# Round by Round: Editing a Nanobody Against a DUF7336 Domain Protein

The target is a DUF7336 domain-containing protein from Myxococcia, and the binder is a nanobody, a single antibody domain.

Target sequence: MMRKVYVVQHSYEDAEGCDETKFIGVFSSDNAARGAIKRLSLQPGFCERPDDFFVDEYEVDRVHWVEGYVNQFYTPS
Starting nanobody, the first parent sequence: EVQLVESGGGVVQPGGSLRLSCVASRIGYNLEVVAWYRQTPGNQRDWLATINLGGTSVYADSVKGRFTVSRDNAKNTVYLQMNSLRPEDTALYYCRDIIYGYWGQGTLVTVSS

Co-folded model of the target and the binder:
Amino acid sequence: MMRKVYVVQHSYEDAEGCDETKFIGVFSSDNAARGAIKRLSLQPGFCERPDDFFVDEYEVDRVHWVEGYVNQFYTPS
Amino acid sequence: EVQLVESGGGVVQPGGSLRLSCVASRIGYNLEVVAWYRQTPGNQRDWLATINLGGTSVYADSVKGRFTVSRDNAKNTVYLQMNSLRPEDTALYYCRDIIYGYWGQGTLVTVSS
């Protein structure tokens, strides 16, 4: 049952096209992740971009790379 | 599924006041952290103010002193009081639940003579 974690970040692209990303934390439940957003949403910096919080779900111990890769820009269809 | 519903928009003269309201569509859904935004055609939504359940609020510099966000927790309602309105305040106004990201459909405010 506890095979999933919830990662919270605050992230936006600045005027130069660079990502400004803050890692908030890793949480055992969606409710805990949302609790972090609740606590930070009125803090300096975060309060000006309250819609830039992201919650992403990940499986614990899951390997996302199951094959090798080739360093070339080619997408066969 | 939760939807937010804004109301109270309309036409006012420069210098006038309006009070917007924001409610949740689902009975039992408790609004906790709510932000107000506004949008003009062709532009991004501008953040205006945020209020939490305890009534702590923060404001964008552009509206400090003219706009006040408040809430009535017994009615599960968040308000935006807009005073000293100017033509540049003409916009579609949205509320948003910051915890889960729910939006309203918006309420139009027009400030013109």
């Amino acid at each position: 049952m506890m095979r999933k974690v919830y990662v919270v970040q605050h992230s936006y692209e600045d005027a130069e096209g660079c990502d400004e990303t803050k890692f908030i934390g890793v949480f055992s439940s969606d409710n805990a992740a949302r609790g972090a957003i609740k606590r930070l949403s009125l803090q300096p910096g975060f309060c000006e971009r309250p819609d830039d919080f992201f919650v992403d779900e990940y499986e614990v111990d899951r390997v996302h790379w199951v094959e090798g890769y080739v360093n070339q820009f080619y997408t066969p269809s | 599924e939760v939807q937010l519903v804004e109301s109270g928009g309309g036409v006012v003269q420069p210098g006038g006041s309006l009070r917007l309201s924001c409610v949740a569509s689902r009975i039992g859904y408790n609004l906790e952290v709510v932000a107000w935004y506004r949008q003009t055609p062709g532009n991004q939504r501008d953040w205006l103010a945020t209020i939490n359940l305890g009534g702590t609020s923060v404001y964008a510099d552009s509206v400090k002193g003219r706009f006040t966000v408040s809430r009535d927790n017994a009615k599960n309602t968040v308000y935006l009081q807009m005073n000293s309105l100017r033509p540049e305040d003409t916009a579609l106004y949205y509320c948003r639940d910051i915890i889960y990201g729910y939006w309203g459909q918006g309420t139009l405010v027009t400030v013109s003579s």

Residues are numbered sequentially along each chain, not by an antibody scheme. Every structure here is a model, and whether an edit helps, hurts or changes nothing is likewise computed, not measured.

The site on the target combines a basic helical stretch (Arg34, Ile37, Lys38), a patch around Leu42, Cys47 and Glu48, and a loop with Pro50 and Asp51. The nanobody covers it with all three CDRs and some framework. From CDR1, Glu32 forms a salt bridge with target Lys38, and Val33 packs against the same lysine. From CDR2, Thr50, Asn52, Thr56 and Val58 gather on Leu42, with Val58 also reaching Cys47. From CDR3, Arg96 pairs with Asp51, Ile98 rests on Pro50, Ile99 lies along the helix and Tyr100 covers Arg34. Framework residues Tyr37 and Trp47 complete the surface, Tyr37 against Asp51 and Trp47 against Cys47, Glu48 and Pro50.

Each round tests its edit on the current parent sequence, which changes only when a variant scores above it.

## 1. Phenylalanine in place of Thr56

Thr56 is in CDR2, where its small side chain packs against target Leu42. The edit swaps it for a large aromatic ring.

The variant scores level with the parent sequence, which stays as it is. Phe56 makes only slight contact with Leu42 in the model. Extra greasy surface probably earns little here because the ring finds so little of the target to cover.

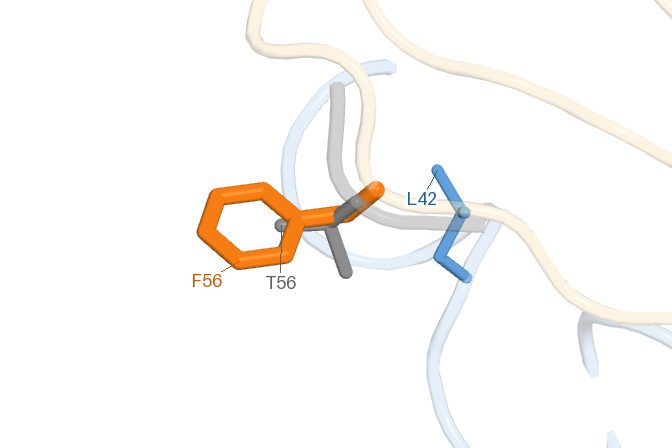
Phenylalanine in place of Thr56, near target Leu42; the old side chain is gray, the new one orange and the target blue. Here and below, any dashes link polar atoms that lie close in one sampled model; a bond that most other predictions lack is treated as absent in the text.

## 2. Asparagine in place of Ser57

Ser57, next along CDR2, sits at the margin of the interface and grazes Leu42. The edit brings in a somewhat larger polar side chain.

Computed binding is essentially unchanged, and the parent sequence is kept. Asn57 touches Leu42 as lightly as the serine did, which fits a position with little influence on the interface.

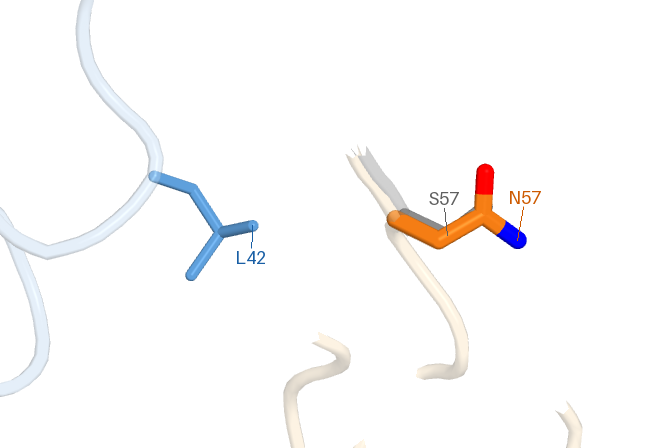
Asparagine in place of Ser57, with target Leu42.

## 3. Phenylalanine in place of Tyr100

Tyr100 is in CDR3 and packs against target Arg34. The edit keeps the aromatic ring and removes only its hydroxyl.

The variant is expected to be a weaker binder than the parent sequence, so Tyr100 stays. The model no longer places the nanobody reliably, leaving no dependable new contacts to describe. Since the hydroxyl is the only thing removed, its polarity probably matters, although the parent's modelled contacts show only packing.

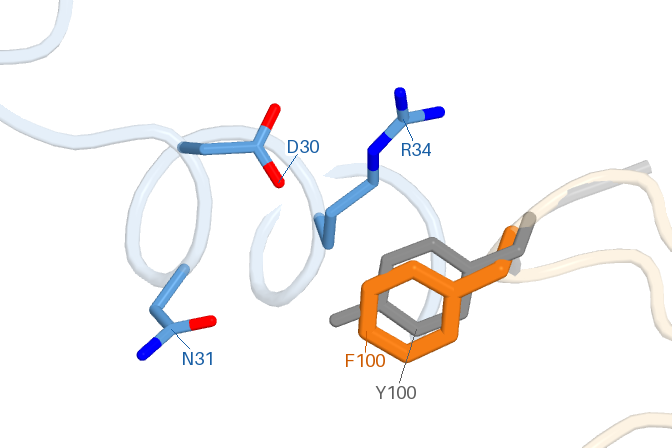
Phenylalanine in place of Tyr100, with target Asp30, Asn31 and Arg34.

## 4. Phenylalanine in place of Val33 and of Tyr100

This round pairs two edits. Val33, in CDR1, packs against target Lys38 and would become a much larger ring. Tyr100 again packs against Arg34 and would again lose its hydroxyl.

The pair is inferior by the score, and neither edit is carried forward. Once more the model gives no trustworthy placement. The Tyr100 edit was already unfavorable alone, so it may account for the result; what Phe33 would do by itself remains unknown.

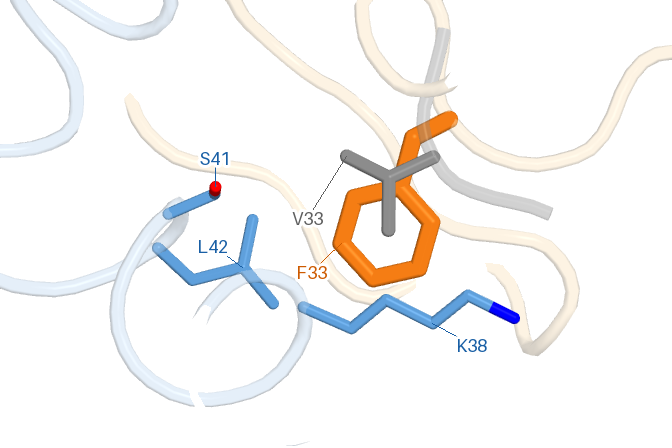
Phenylalanine in place of Val33, with target Lys38, Ser41 and Leu42.

## 5. Isoleucine in place of Glu32

Glu32 is the CDR1 acid that forms a salt bridge with target Lys38. The edit replaces its negative charge with a greasy, uncharged side chain.

The change is predicted to be damaging, and Glu32 is retained. The binding pose becomes unreliable. The likely reason is charge: isoleucine cannot pair with a lysine.

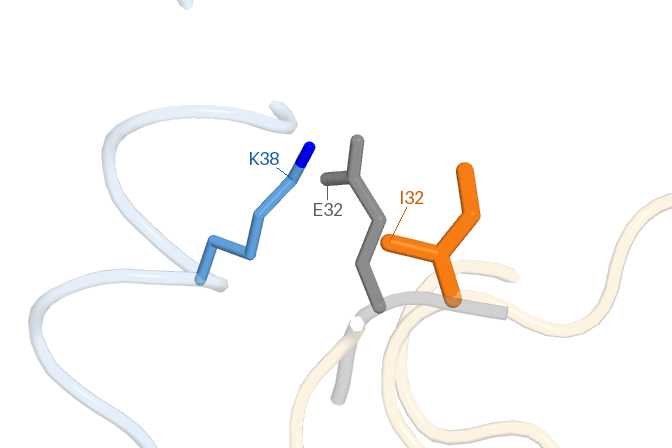
Isoleucine in place of Glu32, with target Lys38.

## 6. Lysine in place of Arg96

Arg96, in CDR3, both packs against target Asp51 and forms a salt bridge with it. The edit keeps the positive charge on a different side chain.

By the score this is a tie, so the parent sequence keeps its arginine. Lys96 still forms the salt bridge but no longer packs noticeably on Asp51. Preserving the charge probably explains why the edit is tolerated.

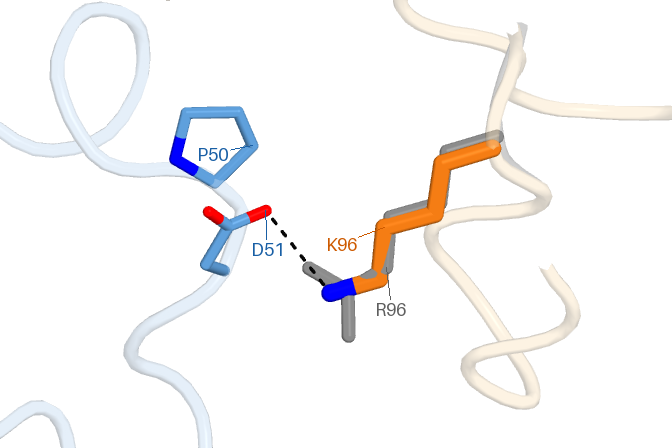
Lysine in place of Arg96, with target Pro50 and Asp51.

## 7. Valine in place of Ile98

Ile98 is in CDR3 and packs against target Pro50. The edit trims the side chain by one carbon and keeps it greasy.

This variant scores above the parent sequence and replaces it, so Val98 is carried forward. Val98 still packs on Pro50, and the side chain of nearby Arg96 now hydrogen-bonds to the backbone of Pro50. The smaller side chain may ease the fit of the loop, though that is only an inference.

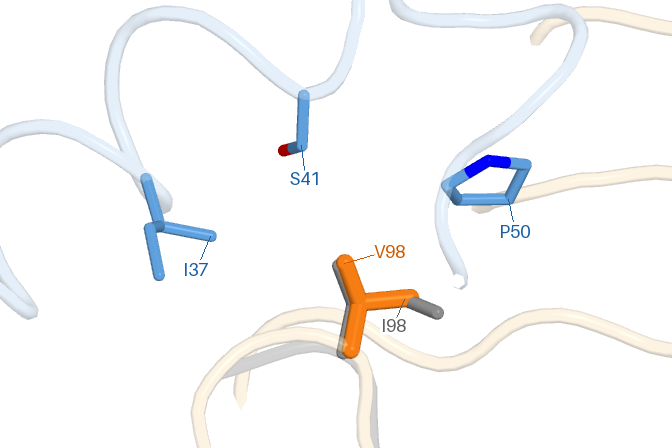
Valine in place of Ile98, with target Ile37, Ser41 and Pro50.

## 8. Tyrosine in place of Val98

The same position is edited again. Val98 packs against target Pro50, and the edit puts a large aromatic side chain with a hydroxyl in its place.

Computed binding goes down, and Val98 stays. Yet Tyr98 gains contacts: it packs against Ile37, Ser41, Cys47, Pro50 and Phe53, and its side chain hydrogen-bonds to the backbone of Phe46. Around it, the interface rearranges. Val33 moves from Lys38 to Ser41, Tyr37 loses its packing on Asp51, and Trp47 leaves Pro50, while Trp47 and Thr50 each gain a side-chain hydrogen bond to the backbone of Cys47. The bulk probably costs more in displaced neighbors than it earns.

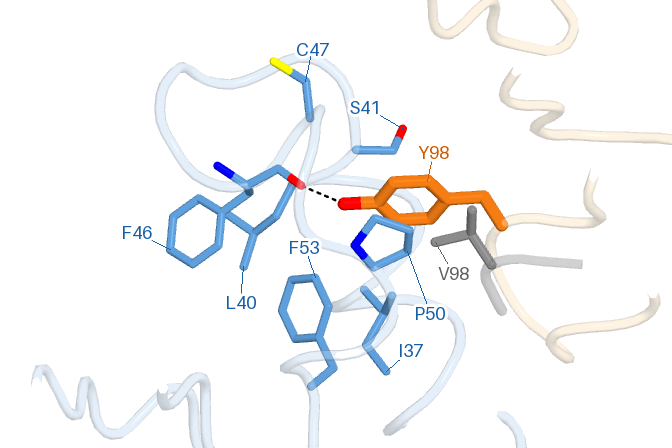
Tyrosine in place of Val98, with target Ile37, Leu40, Ser41, Phe46, Cys47, Pro50 and Phe53.

## 9. Threonine in place of Val58

Val58, in CDR2, packs against target Leu42 and Cys47. The edit keeps a similar size and shape but makes the side chain more polar.

The variant is expected to be a weaker binder, and the parent sequence is unchanged. Thr58 touches the same two target residues, while neighboring Thr56 loses its packing on Leu42. With size nearly constant, the added polarity against a greasy surface is the likelier cause.

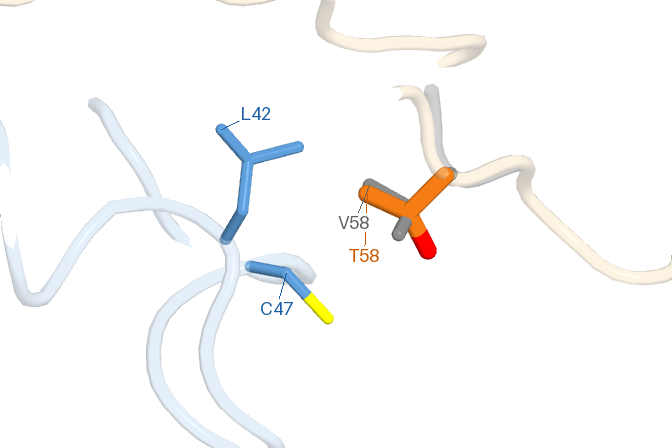
Threonine in place of Val58, with target Leu42 and Cys47.

## 10. Serine in place of Thr50

Thr50 is a CDR2 residue that packs against target Leu42. The edit keeps the hydroxyl and removes a methyl group.

The change is predicted to be advantageous, so Ser50 joins Val98 in the parent sequence. Ser50 still packs on Leu42, and no other contact changes. The contacts therefore don't explain the gain; a slightly smaller side chain may simply fit better.

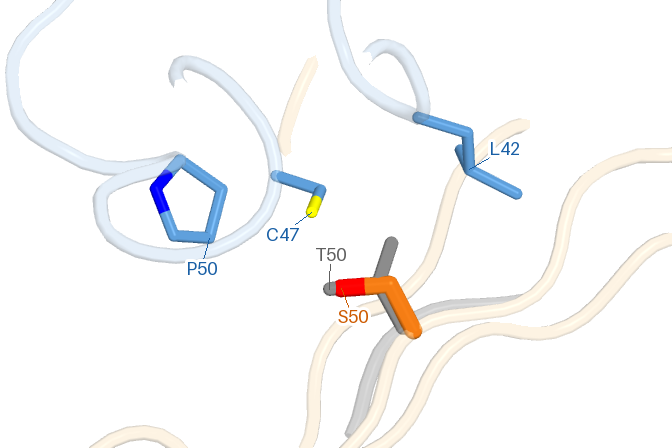
Serine in place of Thr50, with target Leu42, Cys47 and Pro50.

## 11. Arginine in place of Ala35

Ala35 lies in CDR1, where its small side chain only grazes target Pro50. The edit introduces a long, positively charged side chain.

The variant scores far below the parent sequence, and Ala35 is kept. The model offers no dependable placement for it. A position occupied by alanine probably has little room for something so large and charged.

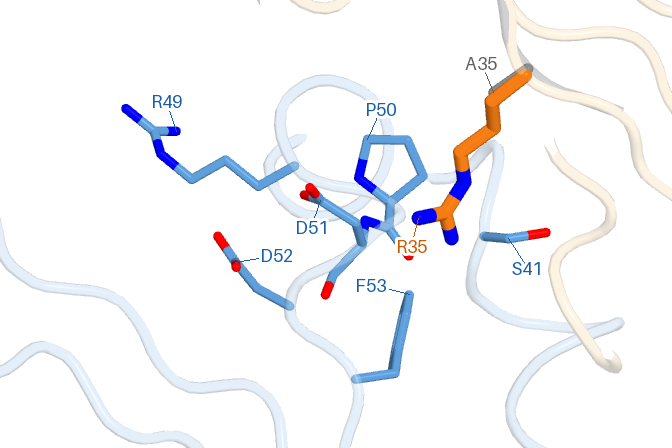
Arginine in place of Ala35, laid onto the earlier design's pose, with target Ser41, Arg49, Pro50, Asp51, Asp52 and Phe53.

## 12. Tryptophan in place of Ile99

Ile99, in CDR3, is held in two ways: its backbone hydrogen-bonds to target Arg34, and its side chain packs against Arg34 and Lys38. The edit substitutes the largest natural side chain.

The result is much inferior by the score, and Ile99 remains. No reliable pose survives. Size is the probable problem, since both side chains are greasy but tryptophan is far bulkier.

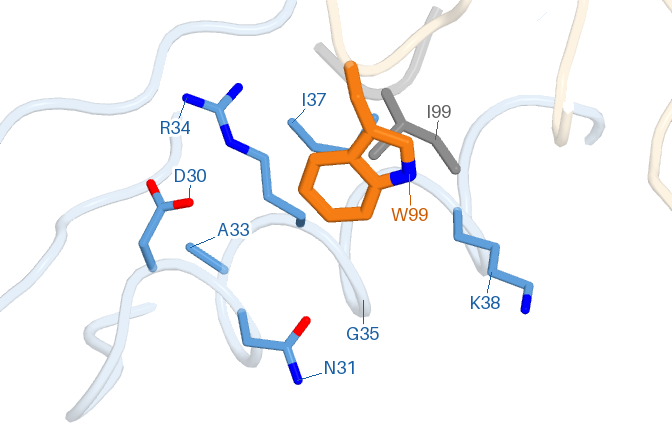
Tryptophan in place of Ile99, laid onto the earlier design's pose, with target Asp30, Asn31, Ala33, Arg34, Gly35, Ile37 and Lys38.

## 13. Tyrosine in place of Arg96

In the current parent sequence, Arg96 packs against target Asp51, and its side chain hydrogen-bonds to the backbone of Pro50. The edit exchanges the positive charge for an aromatic ring with a hydroxyl.

The variant is superior by the score, and Tyr96 is carried forward. Tyr96 packs on Asp51 but gives up the hydrogen bond to Pro50. Nearby, Ala35 now packs on Pro50, Tyr37 hydrogen-bonds to Asp51, and Trp103 packs on Asp51. Elsewhere, Val33 loses Lys38 and Val58 loses Leu42. The aromatic side chain probably helps by supporting this closer grouping around Asp51.

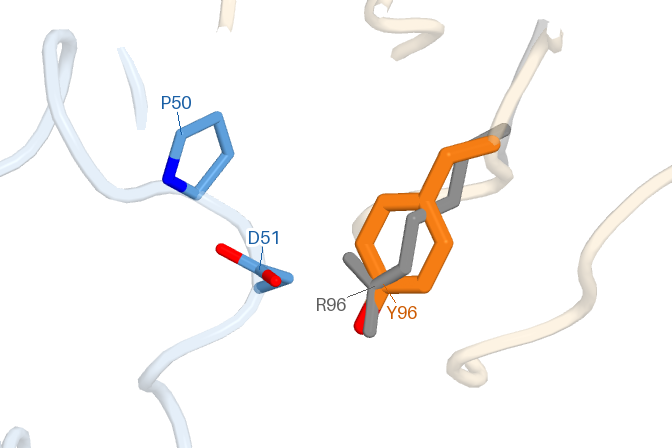
Tyrosine in place of Arg96, with target Pro50 and Asp51.

## 14. Aspartate in place of Glu32 and of Thr56

Two edits arrive together. Glu32 holds its salt bridge with target Lys38, and aspartate would keep the charge on a shorter side chain. Thr56 packs against Leu42, and aspartate would add a negative charge there.

Computed binding goes up, and both edits enter the parent sequence. Asp32 keeps the salt bridge and also packs on Lys38. Asp56 has only a faint contact with Leu42, while Val58 regains its packing there. The closer engagement of Lys38 is a plausible source of the gain, but the two edits are not separated, so neither can claim it.

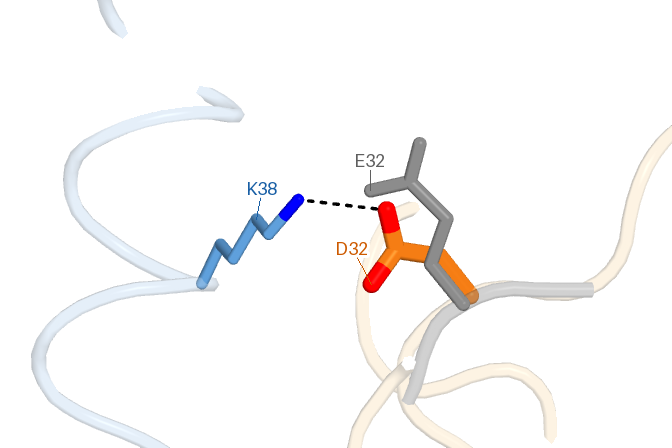
Aspartate in place of Glu32, with target Lys38.

## 15. Glycine in place of Asp32

Asp32 now both packs against target Lys38 and forms a salt bridge with it. The edit removes the side chain altogether.

The variant falls far below the parent sequence by the score, and Asp32 stays. The modelled pose is no longer dependable. Glycine has neither charge nor side chain to offer Lys38, which probably accounts for much of the loss.

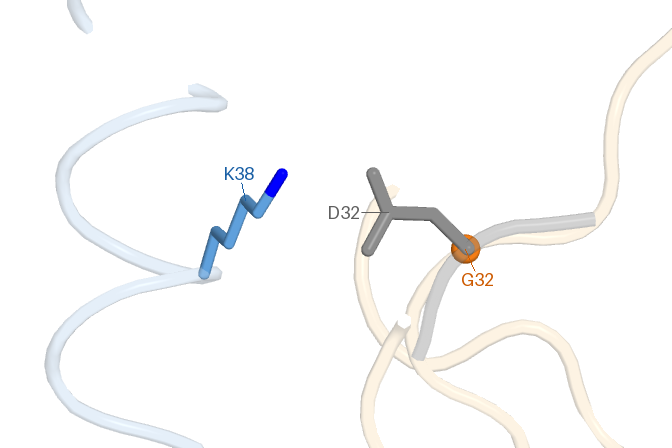
Glycine in place of Asp32, laid onto the earlier design's pose, with target Lys38.

## 16. Threonine in place of Ser50

Ser50 makes light contact with target Leu42, Cys47 and Pro50. The edit restores the methyl group that the starting nanobody had here.

The variant is expected to be a weaker binder than the parent sequence, which keeps Ser50. Thr50 packs more firmly on Leu42, and Val33 gains packing on Ser41, so the contacts alone don't explain the drop. The extra methyl may be slightly too much for the space.

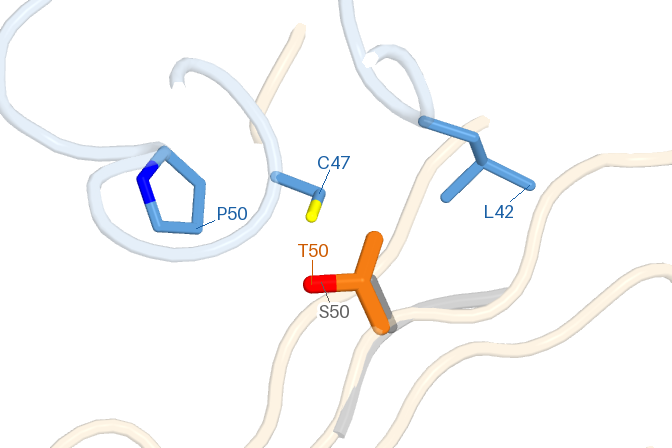
Threonine in place of Ser50, with target Leu42, Cys47 and Pro50.

## 17. Leucine in place of Ala35 and aspartate in place of Ser57

Ala35 now packs against target Pro50, and the first edit gives it a larger greasy side chain. Ser57 only brushes Leu42, and the second edit makes it negatively charged.

Together they are predicted to be severely damaging, and neither is kept. The model yields no reliable placement for either new residue. Crowding at position 35 is a reasonable suspect, but the pair leaves the contribution of Asp57 unresolved.

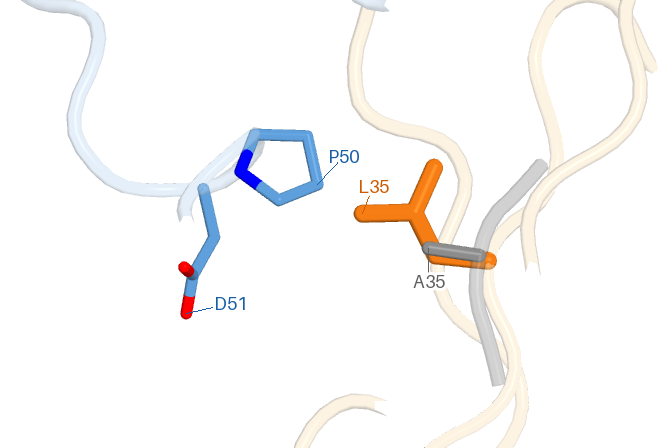
Leucine in place of Ala35, with target Pro50 and Asp51.

## 18. Lysine in place of Asp32

Asp32 still packs against target Lys38 and pairs with its charge. The edit reverses the sign, setting a positive side chain before a positive one.

The variant scores far below the parent sequence, and Asp32 is retained. No trustworthy pose remains. Repulsion between like charges, along with the lost salt bridge, is the likely reason.

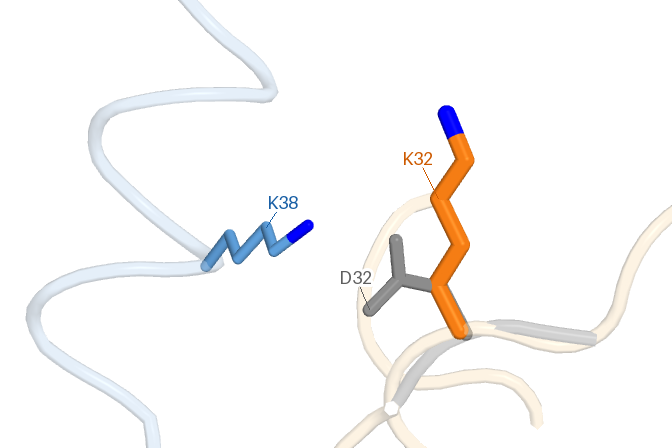
Lysine in place of Asp32, laid onto the earlier design's pose, with target Lys38.

## The best design

The best design is the parent sequence that stands after round 14. It differs from the starting nanobody by Asp32, Ser50, Asp56, Tyr96 and Val98, and is predicted to be a far stronger binder than the start.

Final sequence: EVQLVESGGGVVQPGGSLRLSCVASRIGYNLDVVAWYRQTPGNQRDWLASINLGGDSVYADSVKGRFTVSRDNAKNTVYLQMNSLRPEDTALYYCYDVIYGYWGQGTLVTVSS

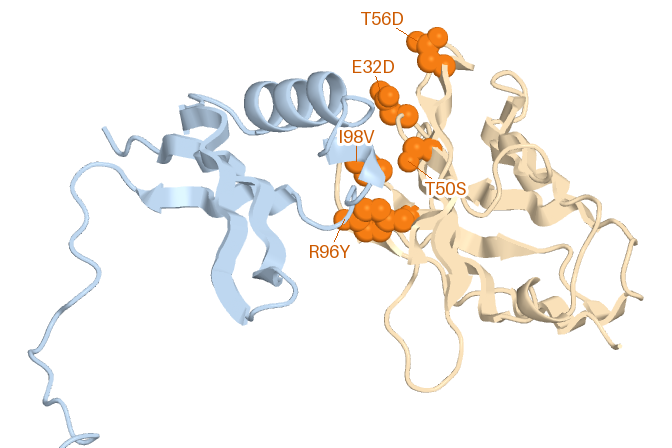
The whole final complex, with the target pale blue, the binder pale orange, and side chains that differ from the start shown as orange spheres.

## What this target wants from a binder

These lessons describe what the predictions favor; actual binding is untested.

Facing target Lys38, binder position 32 needs an acid. Glutamate and aspartate both form the salt bridge, while isoleucine, glycine and lysine all score worse. Aspartate may be the better acid, but it arrived together with Asp56, so that preference is unproven.

Around target Pro50, modest size is favored. At position 98, valine scores above both isoleucine and tyrosine, even though tyrosine touches more of the target. At position 35, alanine is the safe choice: arginine is strongly unfavorable, and leucine fails too, though only alongside another edit.

Near target Asp51, position 96 does not require a positive charge. Lysine matches arginine, and tyrosine surpasses it in a later parent sequence, with Tyr37 and Trp103 also engaging Asp51.

Along the helix, Ile99 contributes a backbone hydrogen bond to Arg34 and packing on Arg34 and Lys38; tryptophan is much worse there. Tyr100 packs on Arg34 and should keep its hydroxyl, since phenylalanine scores worse.

Over target Leu42 and Cys47, position 58 favors greasy valine to threonine, and position 50 favors serine to threonine in both directions of testing. Positions 56 and 57 look more permissive: phenylalanine at 56 and asparagine at 57 change little. The effects of aspartate at either position are not isolated. Asn52 on Leu42 and Trp47 on Cys47, Glu48 and Pro50 also belong to the modelled interface, but neither was varied.

The main things to avoid are losing the acid opposite Lys38, forcing bulk into positions 35, 98 or 99, and treating a longer list of contacts as proof of a better interface.